How does a small protein grip a surface where greasy and charged chemistry sit side by side? That was the problem posed by a 2'-5' RNA ligase family protein from Sphingomonadales. Its site mixed tryptophans and prolines with histidines, threonines and basic side chains, so a binder had to cover nonpolar surface without leaving polar groups unpaired.

The target had this sequence: MGTAPLLITAELPGDVLAWADTLRRAHYPPERNRLRAHVTLFHALPPSAEGEVRRLLADLAKGPPPEARIGGIMNLGRGTAFDVDSPAMVQLHSIMAERLHGLLTMQDDRRLRLHITVQNKVEPAAARALQTELAQLNERRKFVFRGFGLYAWEEGLWREIAQYPFRG

The starting design was a 68-residue minibinder: MLTEKELDKLLDKAAKKYEEYMDNIGDEPPDYSSADFKADSMEQFKGMSEEEVKEILKEQGMKFLLED

Computed backbone of the complex, before any changes:
């Protein structure tokens, strides 16, 4: 059993992933850009939960891919994200949170706001400039999530434990 | 048992490490900061010894928050 916290993501389909990763490569400091673009579902789960988490993700991934839509731009102060609207993914997250009850950090026990971060740890003026630029695109793309990702934070790197593609 | 002042000092260190961990996810939560983490942790660990705090963090995989 590992000793590192676990990260659960909702994984983006190829076209949305490529679009978001292009923005991250342009606007994320390279030394902080450790993962490809994603939506975070749970930030830090205890390592002892890995077996239960793997079973849960495999079971939930048997269902159809959740529909989603890119929403408005979120100002992170020193960064930028796109809001993501997906009632189906919010429901899957709720099922997971119920099954993982008692294992969640205070952060992960809070209300979920699905989002894709494309910029972080820049000066506020740079963040606002990007947000103004991106607002002109009015990106509202619909997509379906590809699957769940499971990672462990080990020795300064994310180790991919597994990917759980949705059926279908 | 940790006094409030001792816990505050311990959790300043932990909050800085927590922020670094979130940076490495590359997905900073829009409405939960390292200050929120510290405030939650102050309440959670009130009245505990340093050893008790370390054990709880270890169970969560978060022992690194208190390491140098």
């Amino acid at each position: 059993m590992g000793t590192a916290p676990l990260l659960i993501t909702a994984e983006l389909p190829g076209d949305v992933l490529a679009w978001a990763d292009t923005l991250r490569r342009a606007h994320y400091p390279p030394e902080r850009n450790r993962l490809r673009a994603h939506v975070t579902l749970f930030h830090a789960l205890p390592p002892s939960a890995e077996g239960e988490v793997r079973r849960l993700l495999a079971d939930l991934a048997k269902g159809p891919p959740p529909e989603a839509r890119i929403g408005g731009i979120m100002n992170l102060g020193r960064g930028t994200a796109f809001d993501v609207d997906s009632p189906a993914m919010v429901q899957l997250h709720s099922i997971m949170a119920e099954r993982l009850h008692g294992l969640l950090t205070m952060q992960d026990d809070r209300r979920l706001r699905l989002h894709i971060t494309v910029q972080n740890k820049v000066e506020p003026a740079a963040a606002r400039a990007l947000q103004t630029e991106l607002a002109q695109l009015n990106e509202r793309r619909k997509f379906v999530f590809r699957g769940f990702g499971l990672y462990a934070w080990e020795e300064g790197l994310w180790r991919e434990i597994a990917q759980y593609p949705f059926r279908g | 048992m940790l006094t409030e002042k001792e816990l505050d000092k311990l959790l300043d260190k932990a909050a800085k490490k927590y922020e670094e961990y979130m940076d490495n996810i590359g997905d900073e939560p829009p409405d939960y900061s390292s200050a929120d983490f510290k405030a939650d942790s102050m309440e959670q660990f009130k009245g505990m010894s340093e050893e008790e705090v370390k054990e709880i963090l270890k169970e969560q995989g978060m022992k690194f928050l208190l390491e140098d």

Every structure and binding effect here was predicted by computation, and none was measured at the bench. Each mutant was built on the best design so far, the working design, and compared with it.

When it came to Y18L+P29T, predicted binding got worse. In the binder's first helix, Tyr18 had hydrogen-bonded to target Gln107, which leucine could not do. In the following loop, Pro29 had rested against target His43, which threonine only grazed. Either loss could have mattered, despite a new contact between binder Tyr32 and target Met106.

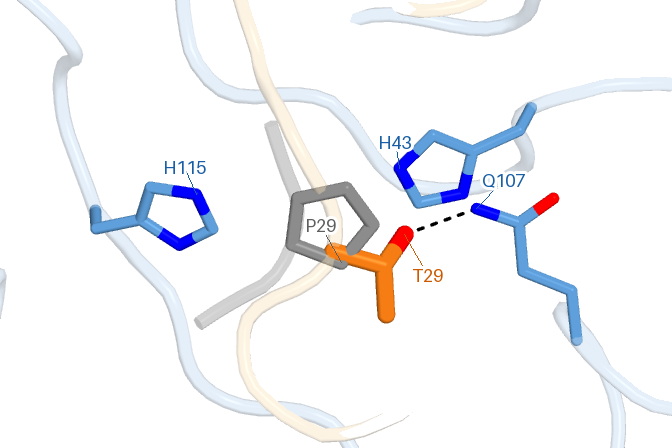
Here is P29T, with the old side chain gray, the new one orange, and target His43, Gln107 and His115 blue. Each close-up shows one of several predicted models, with close polar atoms joined by dashes; the discussion ignores those that don't recur across predictions.

In comparison to the working design, the binder carrying Y21F+D31L showed a large loss of predicted affinity. Binder Tyr21 had nestled among target Pro5, Ala44, Trp153 and Trp158 while hydrogen-bonding to the His43 backbone. Phenylalanine kept the ring but lacked the hydroxyl. Binder Asp31 had bonded through its backbone to target Arg110. The mutant could not be placed reliably, leaving the cause uncertain.

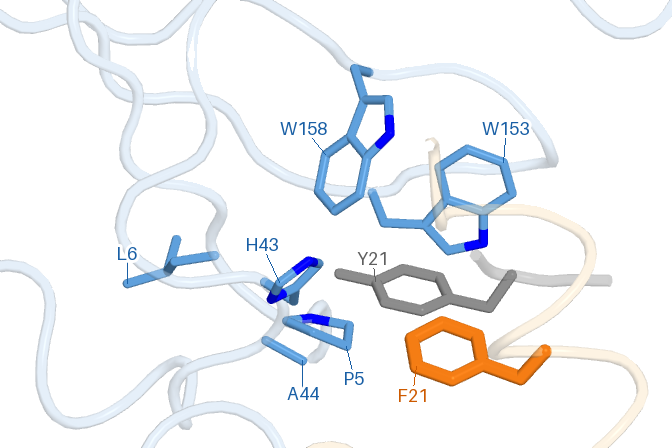
Y21F is shown among target Pro5, His43, Ala44, Trp153 and Trp158.

The I25M+F64A mutant was predicted to bind far worse. Binder Ile25 had fitted against target Leu7, His43 and Trp158, and Phe64, in the fourth helix, against target Pro5. No trustworthy complex emerged, but trading a branched side chain for a flexible one while removing a ring plausibly weakened both nonpolar patches.

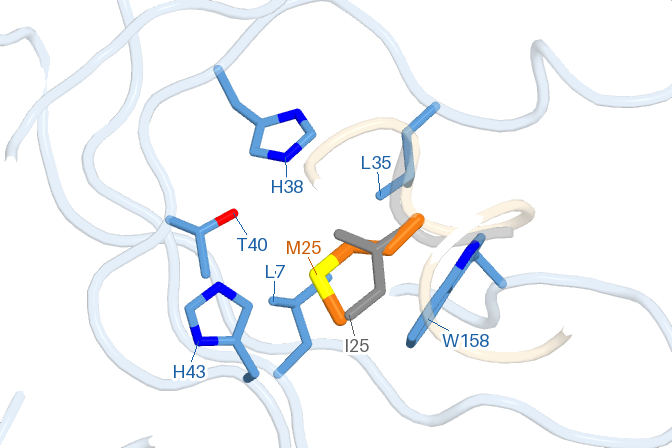
I25M appears with target Leu7, His43 and Trp158.

Y21I+M22S: computed binding deteriorated sharply. These swaps removed the binder's Tyr21 ring and hydroxyl, along with the methionine that had lain against target His43 and Gln107. Smaller side chains presumably covered too little, although there was no dependable structure to inspect.

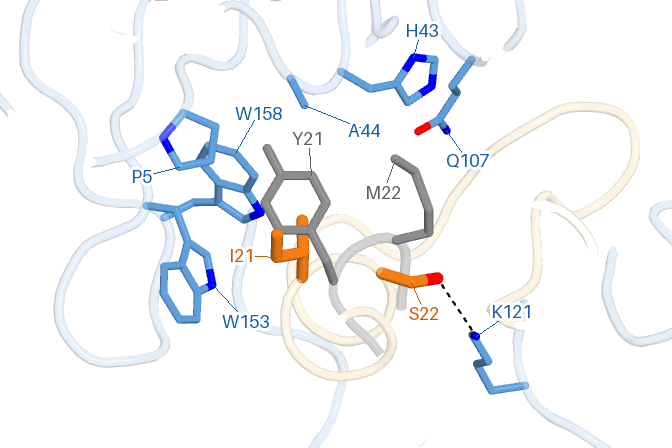
Y21I+M22S is shown with target Pro5, His43, Gln107, Trp153 and Trp158.

With Y18R+Y21F+D27E engineered in, the target was expected to find the binder a far looser partner. Besides changing both tyrosines, this lengthened the binder's loop residue Asp27, which had hydrogen-bonded to target Thr40, His115 and Thr117. Glutamate may have overshot that polar cluster, but without a credible pose I could not single out one swap.

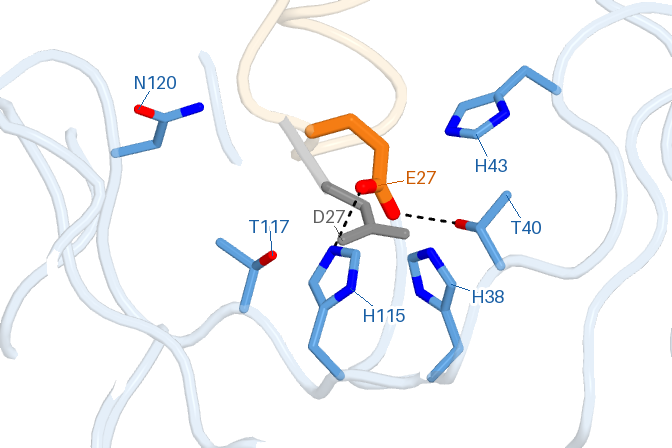
D27E appears with target Thr40, His115 and Thr117.

Now, when it came to N24A+E28N, predicted binding got better. At the end of the binder's first helix, Ala24 gave up a hydrogen bond to target Arg34 but lay against Trp153 and Trp158, keeping its backbone bond to the latter. In the loop, Asn28 hydrogen-bonded to target Asn120, which glutamate had merely brushed. Together these apparently outweighed a lost salt bridge between binder Asp23 and target Lys121. Both swaps entered the working design.

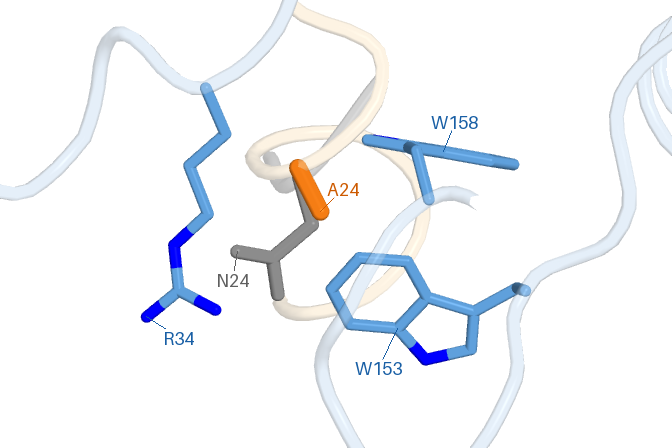
N24A is shown beside target Arg34, Trp153 and Trp158.

Compared with that new working design, E19N+D23S+A24P showed a large loss of predicted affinity. It removed the acids behind two salt bridges, binder Glu19 to target Lys121 and binder Asp23 to target Arg32. Proline might also have distorted the helix end that bonded to target Trp158, though the mutant's placement was too uncertain to tell.

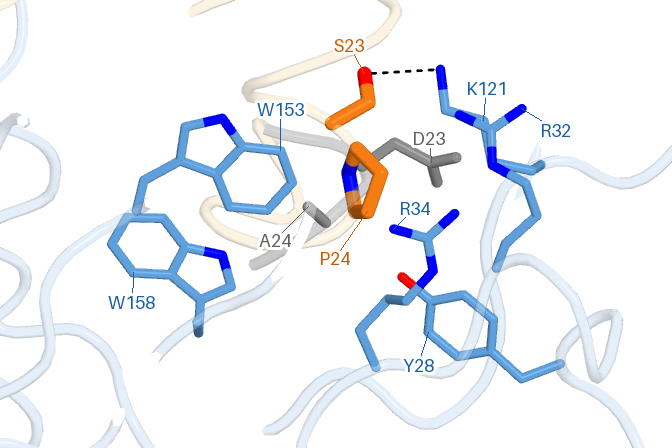
D23S+A24P appears with target Arg32, Lys121, Trp153 and Trp158.

The A24K+D40G mutant was predicted to bind worse. Binder Lys24 gained a hydrogen bond to the backbone of target Gly156 but brought its positive charge close to target Arg34. In the second helix, glycine largely lost the contact that Asp40 had made with target Met106. Repulsion, lost packing or both could have been responsible.

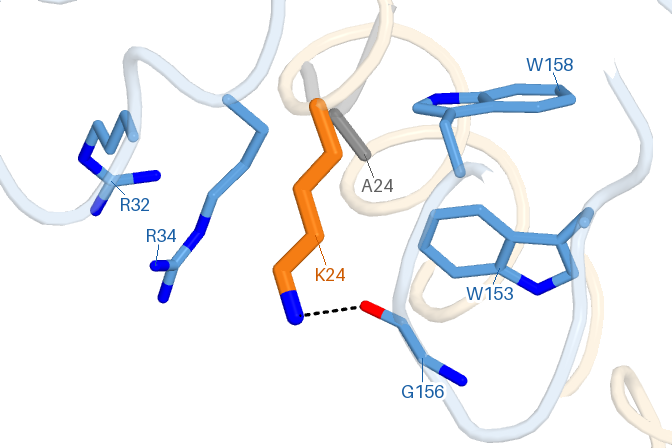
A24K is shown near target Arg34, Trp153, Gly156 and Trp158.

S41A+Q44K+M62L: computed binding improved. Binder Leu62 kept methionine's contact with target Pro5 but let go of Ala44. Nearby, binder Gln60 gained hydrogen bonds to the backbones of target Ala44 and Leu103 and settled against Thr105. Positions 41 and 44 of the binder made no lasting target contact, though alanine may have steadied their helix. The credit could not be divided, and all three swaps were carried forward.

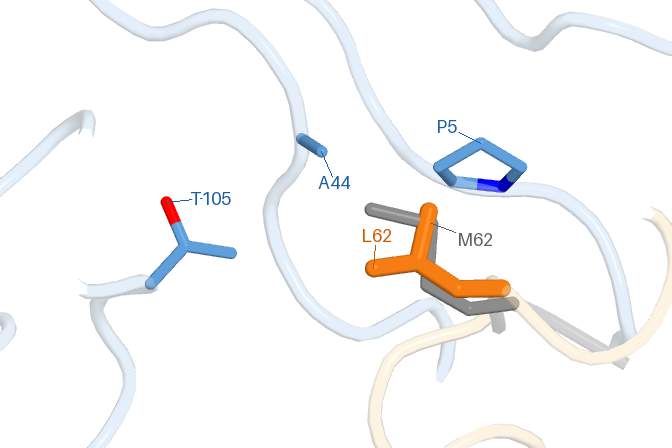
M62L appears with target Pro5, Ala44 and Thr105.

With M22Q+F37W+E59D built in, the target was expected to find an essentially unchanged partner. Binder Gln22 exchanged contact with target His43 for a hydrogen bond to Gln107, and binder Trp37 reached target Met106. Those gains may have offset the loss of binder Gln60's new contacts, while Asp59 stayed peripheral.

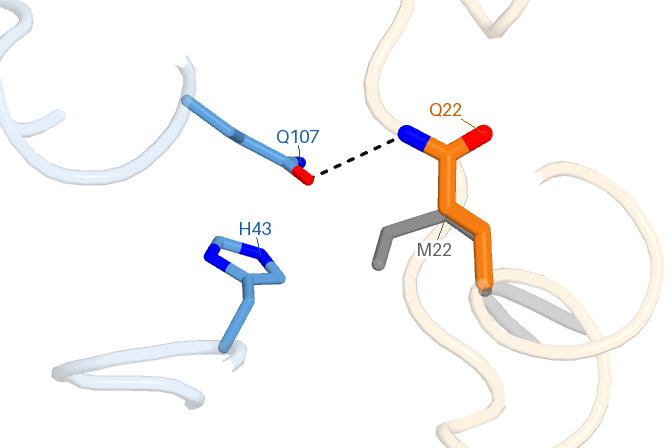
M22Q is shown with target His43 and Gln107.

As for M22Q+E59D alone, predicted binding stayed about where it was. Binder Gln22 only grazed target Gln107, and either acid at binder position 59 merely skimmed target Pro46 and Pro47. The methionine's contact with target His43 therefore seemed dispensable.

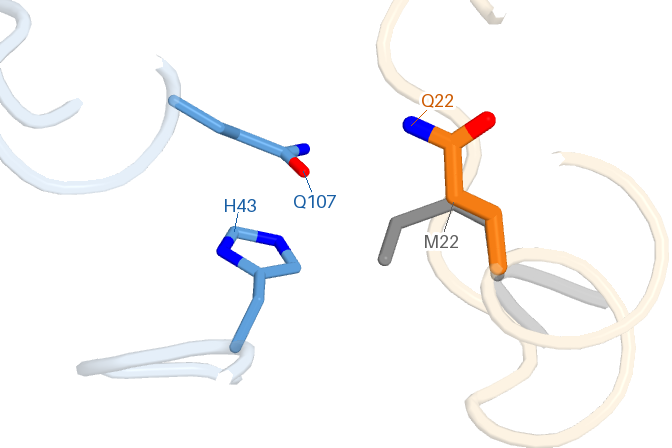
This mutant's M22Q appears beside target His43 and Gln107.

In comparison to the working design, D27K+Q60N showed a large loss of predicted affinity. A long cation replaced binder Asp27, by then hydrogen-bonded to target Thr40, His43 and His115, and the amide at binder position 60 lost reach. No reliable complex resulted. I suspected the charge reversal, although the pair did not isolate it.

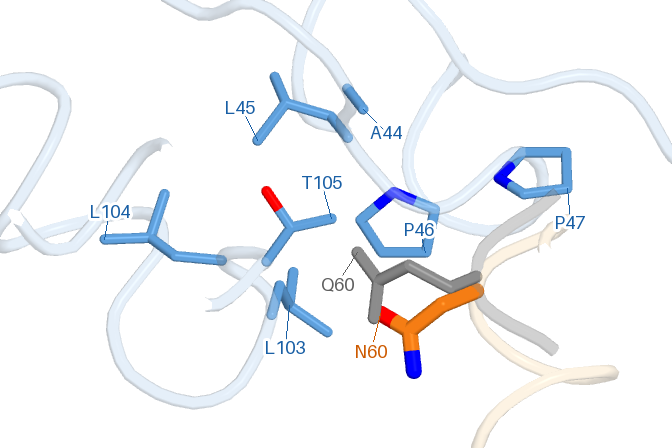
Q60N is shown with target Ala44, Leu103 and Thr105.

The E50K+E59D mutant was predicted to bind about equally well. Both swaps lay in the binder's third helix, where position 50 made no persistent target contact and position 59 hardly any. That probably explained the tolerance, even though a few contacts shifted elsewhere.

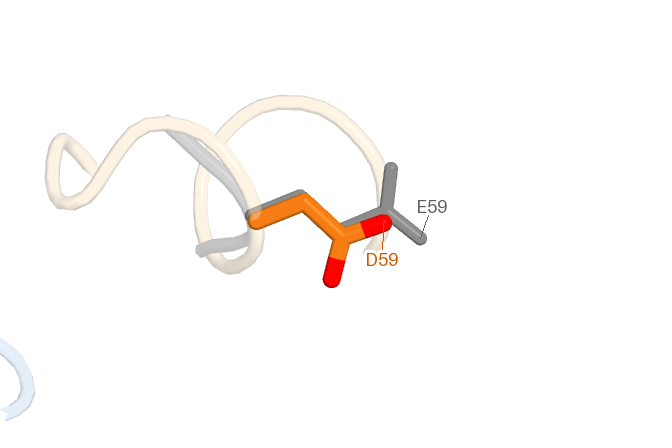
E59D appears with no target residue close enough to draw.

M22Q+P29D+Q60E: computed binding held roughly steady. Binder Glu60, lacking an amide donor, lost the bonds to the target backbone. However, binder Gln22 and Asp29 both hydrogen-bonded to target Gln107, and binder Asp31 gained a salt bridge with target Arg113, perhaps compensating.

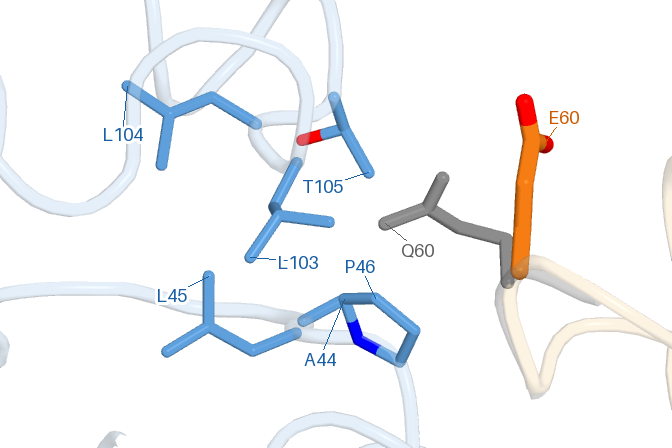
Q60E is shown with target Ala44, Leu45, Pro46, Leu103 and Thr105.

With A24H+N28G engineered in, the target was expected to find much the same partner. Binder His24 preserved the contact with target Trp153 and the backbone bond to Trp158. Binder Gly28 left target Asn120 but bonded through its backbone to Thr117, and binder Asp23 regained its salt bridge with target Lys121. It looked like an even trade.

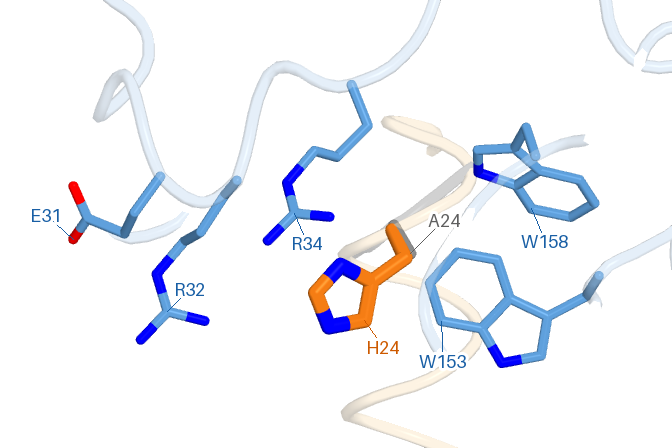
A24H appears near target Arg34, Trp153 and Trp158.

When it came to P29N+F37W+E59D, predicted binding got worse. Binder Trp37 again met target Met106, and binder Gln60 again lost its contacts. That exchange had been tolerated alongside M22Q, so suspicion fell on binder Asn29, which scarcely reached target Gln107. Like threonine earlier, it may have surrendered proline's rigidity without earning the hydrogen bond that aspartate made.

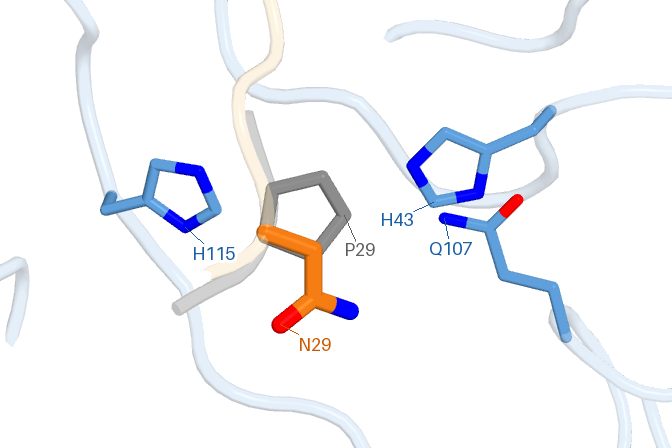
P29N is shown with target His43, Gln107 and His115.

Against the working design, the binder carrying N28H+E59N showed a loss of predicted affinity. Binder His28 failed to settle against target Asn120 as asparagine had, and binder Asn59 remained marginal. Hydrogen bonds also vanished from binder Asp23, Ile25 and Gln60 to target Tyr28, His38 and Ala44, respectively, suggesting a wider disturbance of the fit.

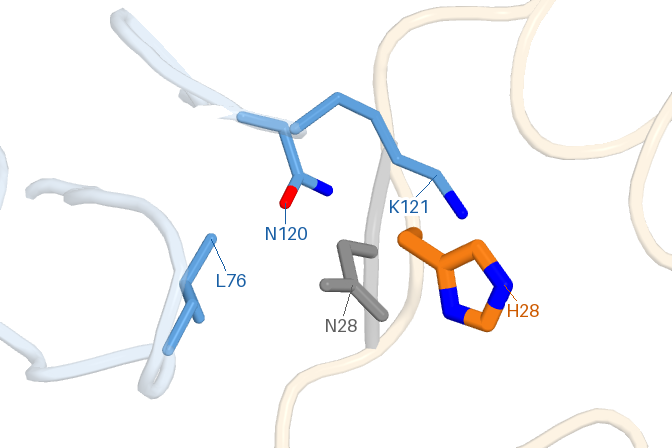
N28H appears with target Leu76, Asn120 and Lys121.

The best design overall thus carried N24A+E28N+S41A+Q44K+M62L, and it was predicted to bind far better than the start, with a confidently modelled interface.

Its sequence was: MLTEKELDKLLDKAAKKYEEYMDAIGDNPPDYSSADFKADAMEKFKGMSEEEVKEILKEQGLKFLLED

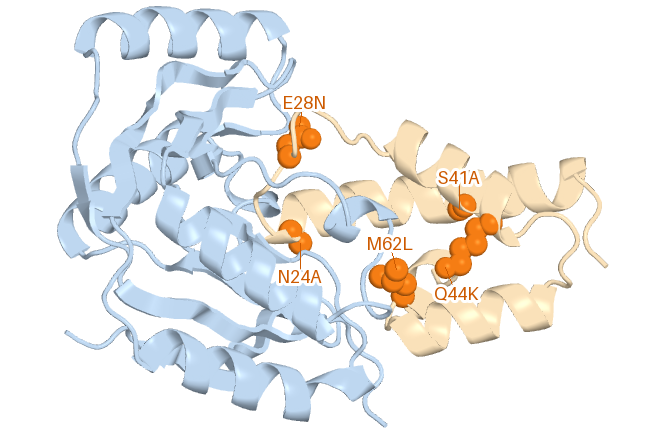
The whole final complex shows the target pale blue, the binder pale orange, and side chains that differ from the start as orange spheres.

So what did this target want? The predictions favored a binder with tyrosine at 21 and branched, nonpolar isoleucine at 25 against the target's tryptophan patch and His43, plus a short acid at 27 facing target Thr40, His43 and His115. They also favored keeping the binder's acids at 19 and 23 opposite target Lys121 and Arg32, and nonpolar side chains at 62 and 64 over target Pro5. Because swaps came in groups, these assignments remained inferences.

Around that core, the predictions accepted alanine or histidine at binder position 24, asparagine or glycine at 28, and proline or a hydrogen-bonding aspartate at 29. Binder Gln60 offered useful-looking but replaceable bonds, while positions 22 and 50 were forgiving. They disfavored mutants that stripped the hydroxyl or ring from binder Tyr21, lengthened or reversed the acid at 27, put lysine or proline at 24, or placed histidine at 28.